# Side-chain substitutions in a minibinder against phosphoglycerate mutase

A surface that mixes charged and nonpolar groups poses a chemical problem: a binder must cover the nonpolar parts without stranding the charges away from water or a partner. The site examined here, on phosphoglycerate mutase from Desulfobacterales, set charged helices beside a loop rich in phenylalanine and proline.

Target sequence: MNESPALTRFGVLRHAPTVWNLEKRIQGQLNSPLTGEGERMAREWGRLLRRYAWDRILVSDLGRTLRTAELINRTLGLPMTVDPRLREKDWGEWAGKTIDQLRQQAGDRLAAMERDGWRFRPPGGEDRTEVWSRGHQALVDAAARWPGRKILVVTHEGMIKCLVYRLTNRHFFPTEPPLLRRGHLHQLVHDREGMAVEALNVLALWIDTP

Starting 70-residue minibinder: MSKEELFEKDFEYVREQFVKGLRKVVEDAREKGLSEEEVREALREVFENLEESLKNLVLFHVFGISPYLR

Backbone model:
Amino acid sequence: MNESPALTRFGVLRHAPTVWNLEKRIQGQLNSPLTGEGERMAREWGRLLRRYAWDRILVSDLGRTLRTAELINRTLGLPMTVDPRLREKDWGEWAGKTIDQLRQQAGDRLAAMERDGWRFRPPGGEDRTEVWSRGHQALVDAAARWPGRKILVVTHEGMIKCLVYRLTNRHFFPTEPPLLRRGHLHQLVHDREGMAVEALNVLALWIDTP
Amino acid sequence: MSKEELFEKDFEYVREQFVKGLRKVVEDAREKGLSEEEVREALREVFENLEESLKNLVLFHVFGISPYLR
Repeated sequence: MNESPALTRFGVLRHAPTVWNLEKRIQGQLNSPLTGEGERMAREWGRLLRRYAWDRILVSDLGRTLRTAELINRTLGLPMTVDPRLREKDWGEWAGKTIDQLRQQAGDRLAAMERDGWRFRPPGGEDRTEVWSRGHQALVDAAARWPGRKILVVTHEGMIKCLVYRLTNRHFFPTEPPLLRRGHLHQLVHDREGMAVEALNVLALWIDTP
Repeated sequence: MSKEELFEKDFEYVREQFVKGLRKVVEDAREKGLSEEEVREALREVFENLEESLKNLVLFHVFGISPYLR
């Protein structure tokens, strides 16, 4: 197990659109179903993703990610592993609120908390360092278990940002320029030197019309 | 801290990141022997990042709109 393995590669992607995404409602570790369009998109993603020659799927245990991975895997036909450490940020008491409701109820407090960057913590929820820690460990363990493989990771936007921002010296400050385009595939690698970014924004999966 | 002081703090952060971006281009050009075309492309990225950061600054201070909640 201490061989000098080839790079383990991760393709990380966000689940397909859900009902609460359309409502701009915070899900966190609650769940809503994929929309009809979201289901159609996830089935199509199987065809788009096939060209990358994935060896297996690693997926969050939340319903929206499980459903997305299931639909993708109808085309890919790969072994699939569920890991609850890949769950979205726990939004605590704010899960289930729309962004508009939250701004109305806690506007100035929310703005002040957004300056906390990595330390941003909804009441009763997680901060971003905690999200990174569990997600990072899930990927490290996967690399140890399946060295040198290409692993498709189906997870959540907050988790993806934590994994990438740690590697790109980002702080989650409100004034930072955007790094990740919505609903894109991103590529990370792992070797003896640790995790690194291979490529960002490599494939649009959430295709928006103008 | 007053809203004006918070604006100045956020603006100072944007300024610091821009300066870091420019310095990085100079350092990379010297270390890697970048061509003029490669330097111009790297500068385009630095200025695009500045533009987006300034937009986020204004939107955040006027509307409370964060890129992480949009």

All structures and binding outcomes were computed predictions, and none was measured. Each variant was made from, and compared with, the best design up to that point, called the parent.

## The binder's helices near target R115

The first substitution, F60L, replaced a phenylalanine on binder helix 2 that lay against target A111, E114, R115 and P174. The predicted result was a loss of binding. The variant could not be placed on the target with confidence, suggesting that leucine filled this space less well than the larger, flat ring.

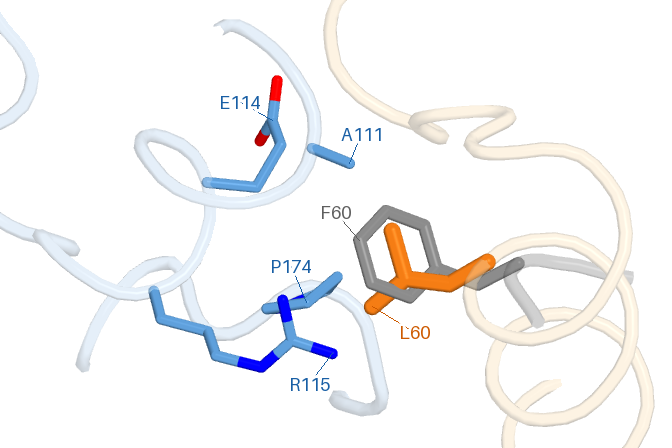
F60L is shown with the old side chain in gray, the new one in orange, and target A111, E114, R115 and P174 in blue. In every panel, a dashed line is a polar contact in that particular model; the description keeps to bonds found in a majority of the models.

On helix 1, D10W replaced an aspartate that formed a salt bridge with target R115 and touched T175. In modelled binding, it made the binder inferior to the parent. No reliable complex emerged, perhaps because the bulky, neutral indole could not pair with the arginine's charge.

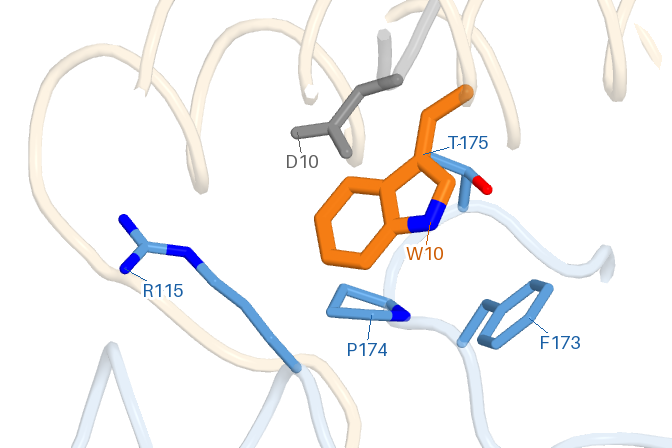
D10W is shown beside target R115, F173, P174 and T175.

V62L enlarged a helix 2 residue that had no persistent contact with the target. According to the prediction, the variant bound about as well as the parent, which was retained. Leucine likewise found no steady partner, consistent with a position outside the interface, although binder Y68 gained contact with target K161.

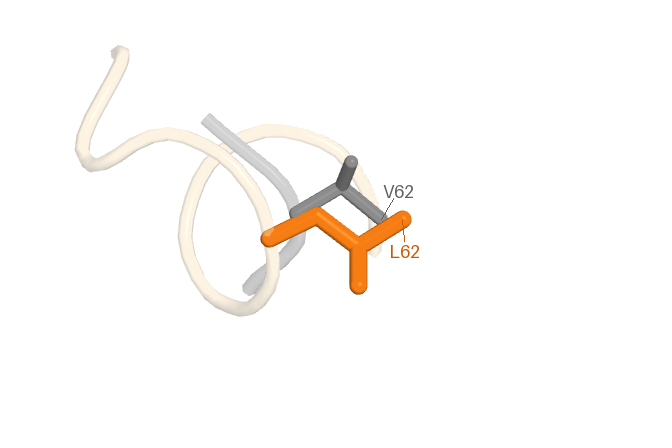
V62L is shown with no target residue close enough to draw.

D10E lengthened the acidic side chain that met target R115 and T175 by one methylene group. Predicted affinity increased, and this variant became the parent. The glutamate kept the salt bridge and rested against R115 instead of T175. Elsewhere, binder Y68 touched target K161, and the backbone of binder L69 hydrogen-bonded to target R103. The extra reach probably allowed a better fit to the arginine.

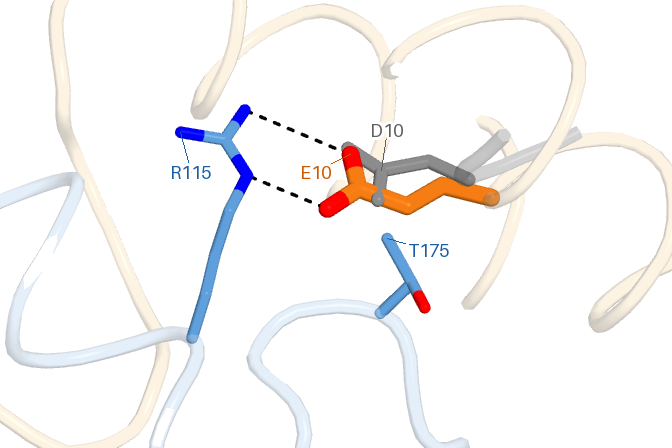
D10E is shown with target R115 and T175.

F60Y added a hydroxyl to the ring lying among target A111, E114, R115 and P174. The computed result was a large loss of binding. No dependable binding mode was found. The hydroxyl may have crowded the site or been buried without a hydrogen-bond partner.

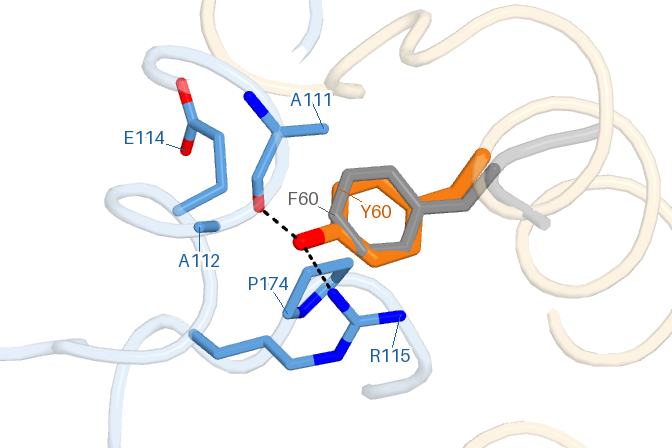
F60Y is shown among target A111, A112, E114, R115 and P174.

## Around target F173

In the binder's C-terminal loop, S66H replaced a serine that hydrogen-bonded to target E114. The substitution was expected to make the binder inferior to the parent. Histidine touched target E114 and P174 and bonded to the F172 backbone, while binder Q17 reached target P177. However, binder L69 lost its contacts with target R103, L110 and E114, so the larger residue may have displaced the loop.

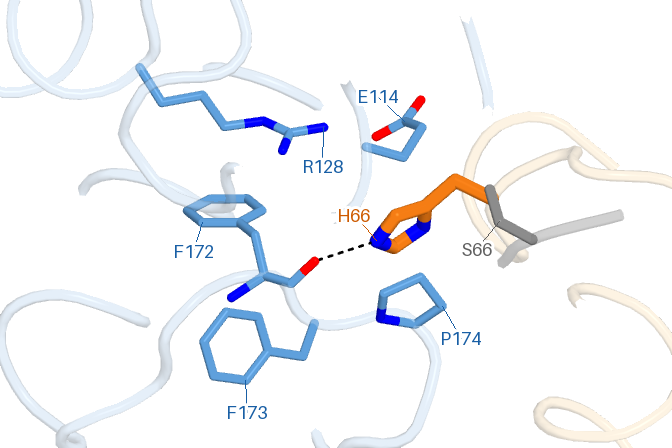
S66H is shown with target E114, R128, F172, F173 and P174.

Y13W replaced a helix 1 tyrosine that lay against target F173 and E176 and hydrogen-bonded to the latter. The variant was predicted to bind better and became the parent, carrying D10E/Y13W. Tryptophan gave up that hydrogen bond but covered T175 as well as F173 and E176. Binder Y68 left target K161 to contact F173 and bond to its backbone. Broader coverage of the target loop probably outweighed the lost bond.

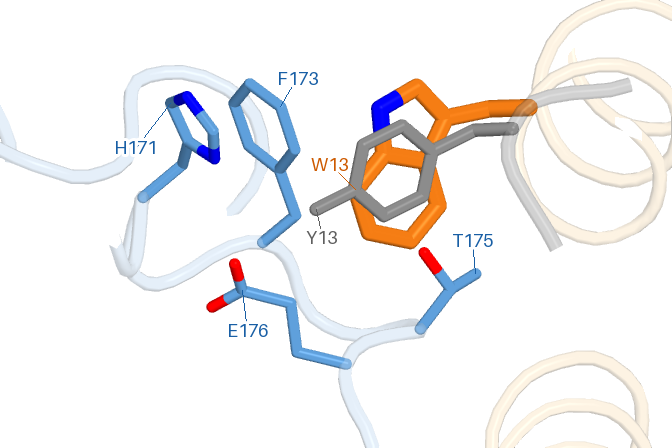
Y13W is shown beside target H171, F173, T175 and E176.

## The face of helix 1

E10P replaced the glutamate that lay along target R115 and paired with its charge. Predicted affinity decreased. The binder docked differently, with the proline against target D61. Loss of the salt bridge was a likely cause, and proline, which lacks a backbone amide hydrogen, may also have disturbed the helix.

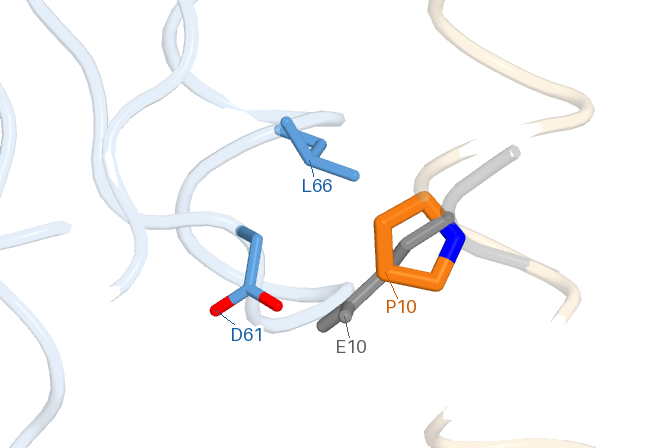
E10P is shown near target D61 and L66, with the old binder laid onto the new pose.

L6K replaced a leucine that rested on target R115. The modelled result was a loss of binding. The lysine placed a positive charge near the arginine, and binder H61 lost its hydrogen bond to that residue, plausibly because repulsion unsettled it.

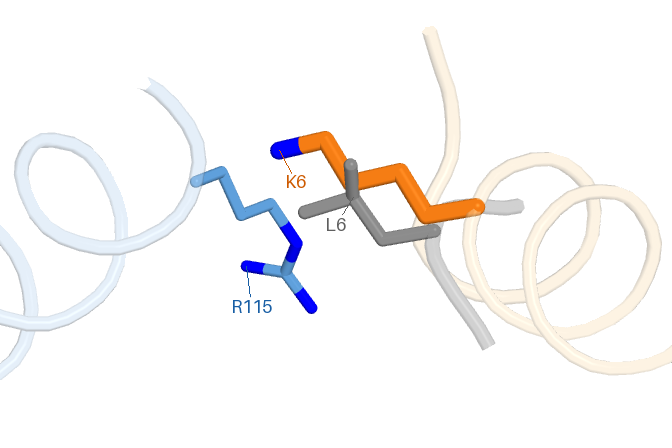
L6K is shown next to target R115.

W13H put a smaller, more polar ring in place of the indole spanning target F173, T175 and E176. In predicted binding, it left the binder far inferior to the parent. Histidine only grazed F173. Binder Y68 traded its F173 contacts for target K161, and binder H61 lost its bond to target R115. The small ring apparently covered too little of the loop to support neighboring contacts.

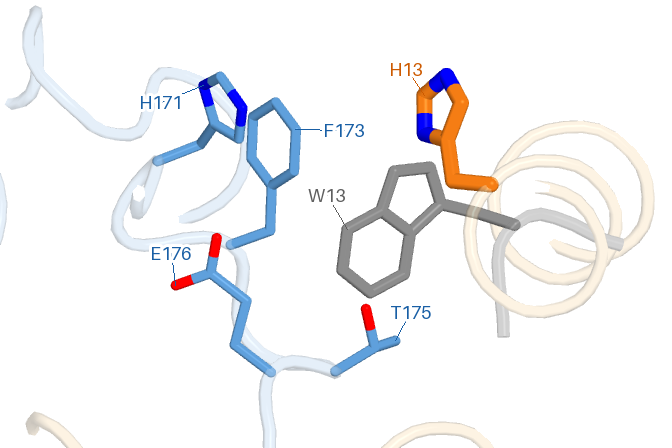
W13H is shown with target H171, F173, T175 and E176.

## Between target R115 and T175

F60Y was tried again, now with W13 present, at the ring contacting target A111, E114, R115 and P174. According to the prediction, the variant bound far worse than the parent. Its placement was again uncertain, which suggested that the difficulty with the hydroxyl was local.

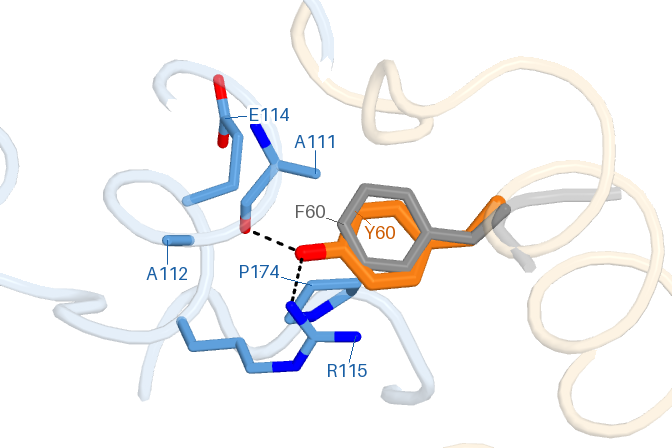
F60Y is shown surrounded by target A111, A112, E114, R115 and P174.

E10K reversed the charge of the side chain paired with target R115. Computed affinity decreased sharply. The binder adopted another orientation, in which the lysine had no lasting target contact. Replacing attraction to R115 with repulsion probably disfavored the original arrangement.

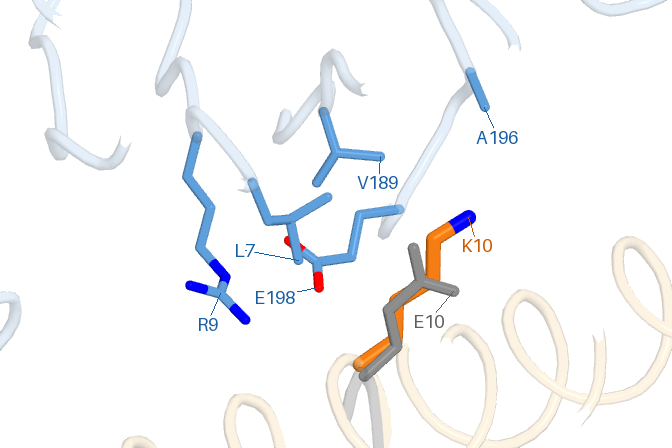
E10K is shown near target L7, R9, V189, A196 and E198, with the old binder laid onto the new pose.

On helix 2, S53R replaced a serine hydrogen-bonded to the backbone of target T175. A large loss of binding was predicted. No convincing complex formed, possibly because the helix approached the target loop too closely to accommodate arginine.

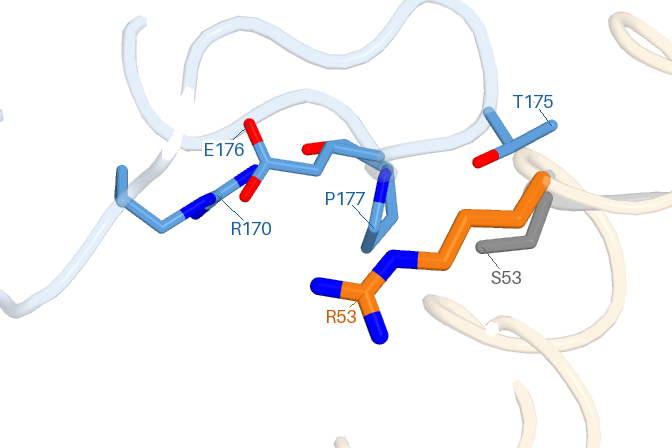
S53R is shown near target R170, T175, E176 and P177, with the variant laid onto the earlier design's pose.

F60E exchanged the ring among target A111, E114, R115 and P174 for an acidic side chain. In modelled binding, the variant was far inferior to the parent. It had no well-defined position on the target. Despite the nearby R115, a carboxylate here would probably be costly to bury and be repelled by E114.

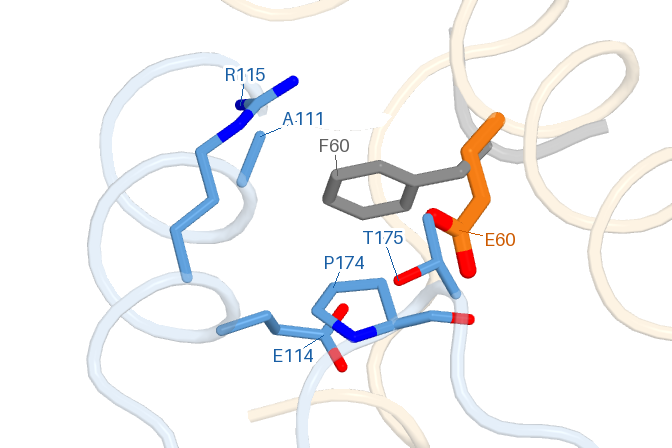
F60E is shown near target A111, E114, R115, P174 and T175, with the variant laid onto the earlier design's pose.

H61N replaced the helix 2 histidine that hydrogen-bonded to target R115. The variant was predicted to bind better and became the parent, carrying D10E/Y13W/H61N. Asparagine kept the bond to R115. Binder E10 gained contact with target T175, while binder Y68 lost a hydrogen bond to target E176. The compact amide may have fitted more easily, but the contacts did not clearly explain the gain.

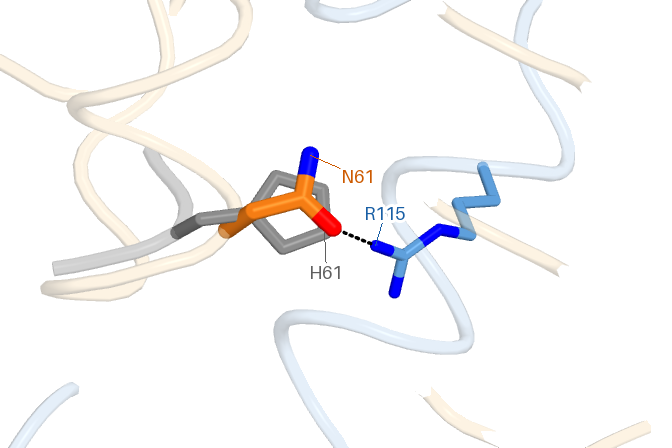
H61N is shown beside target R115.

## The binder's tail and the aromatic contacts

R70E reversed the charge of the binder's last residue, which only brushed target K24 and I99. Predicted affinity was roughly maintained, and the substitution was not carried forward. The glutamate formed salt bridges with target R14 and R182, and binder S66 settled against target E114. These gains may have been offset as binder E10 left target T175 and binder L69 lost its backbone bond to target R103.

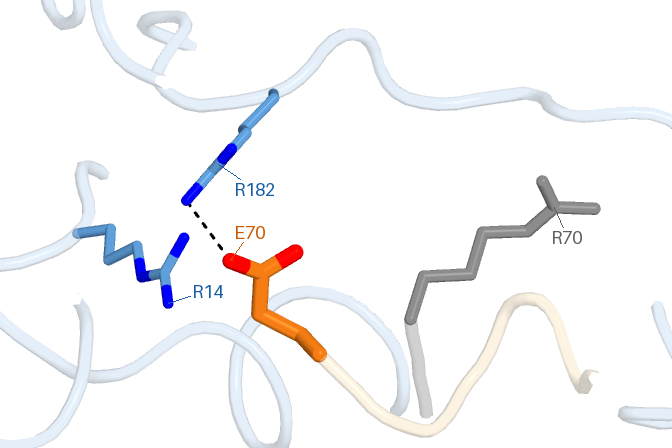
R70E is shown with target R14 and R182, with the old binder laid onto the new pose.

W13Y restored tyrosine where tryptophan covered target F173, T175 and E176. The expected result was a loss of binding. Tyrosine touched only F173. Binder Y68 regained target K161 and its bond to E176 but no longer lay against F173. As with histidine, reduced coverage of the loop was the likely cause.

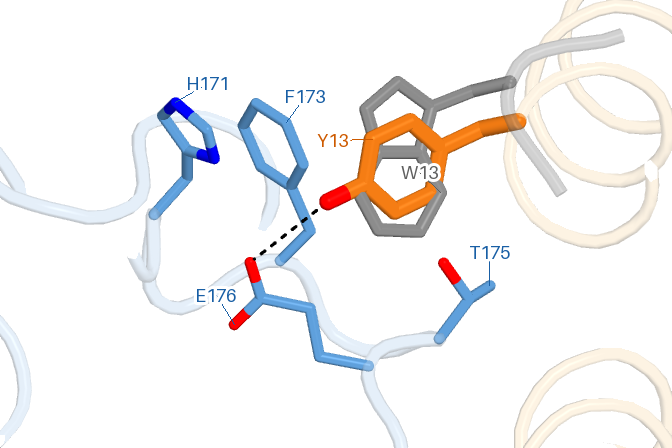
W13Y is shown alongside target H171, F173, T175 and E176.

L69Y replaced a tail leucine that nestled among target W91, I99, L110 and E114 and bonded through its backbone to R103. In computed binding, it made the binder inferior to the parent. Tyrosine kept the same side-chain neighbors, and binder S66 gained packing against target E114, but the R103 bond was lost. Accommodating the longer ring may have shifted the backbone.

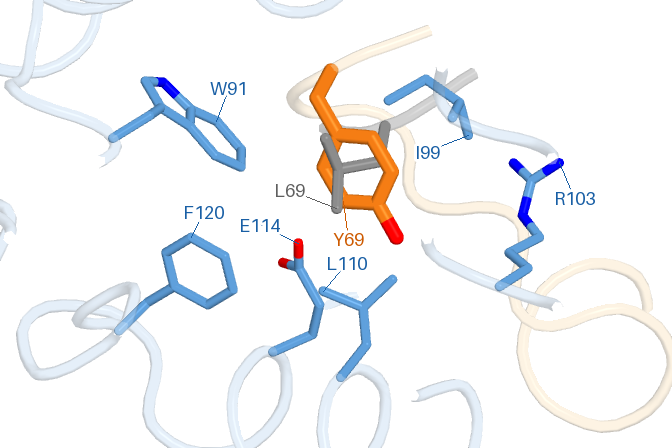
L69Y is shown among target W91, I99, R103, L110, E114 and F120.

## What the target wants from a binder

The best design was D10E/Y13W/H61N. Its interface was modelled with confidence, and it was predicted to bind far better than the starting design.

Final sequence: MSKEELFEKEFEWVREQFVKGLRKVVEDAREKGLSEEEVREALREVFENLEESLKNLVLFNVFGISPYLR

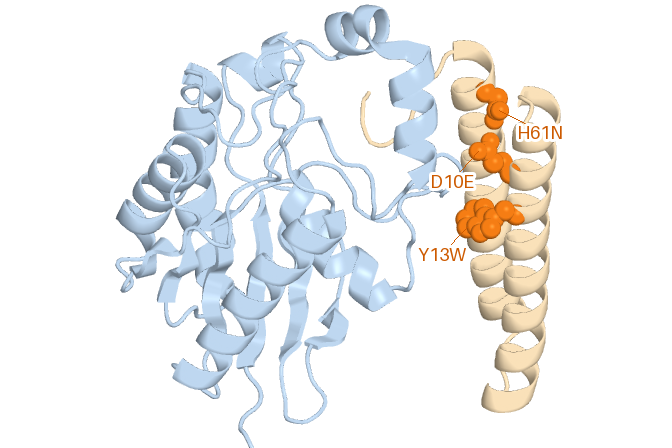
The final complex is shown with the target in pale blue, the binder in pale orange, and the D10E/Y13W/H61N side chains as orange spheres.

The predictions favored a binder that surrounded target R115 and covered the target loop from F172 to P178. Around the arginine, they preferred nonpolar leucine at binder position 6, the longer acid glutamate at 10, and a compact hydrogen-bonding asparagine at 61. Against the loop, they preferred the broad ring of tryptophan at 13. Between these regions, phenylalanine at 60 outperformed the aliphatic, hydroxylated and acidic alternatives tried. Small hydrogen-bonding serines at 53 and 66 and leucine at 69 were also favored, although each was compared with only one alternative.

The predictions disfavored positive charge near target R115, removal of the acid at binder position 10, smaller rings at 13, polar groups at 60, and added bulk at 53, 66 or 69. New contacts alone did not ensure better predicted binding, as S66H and R70E both gained some while giving up others.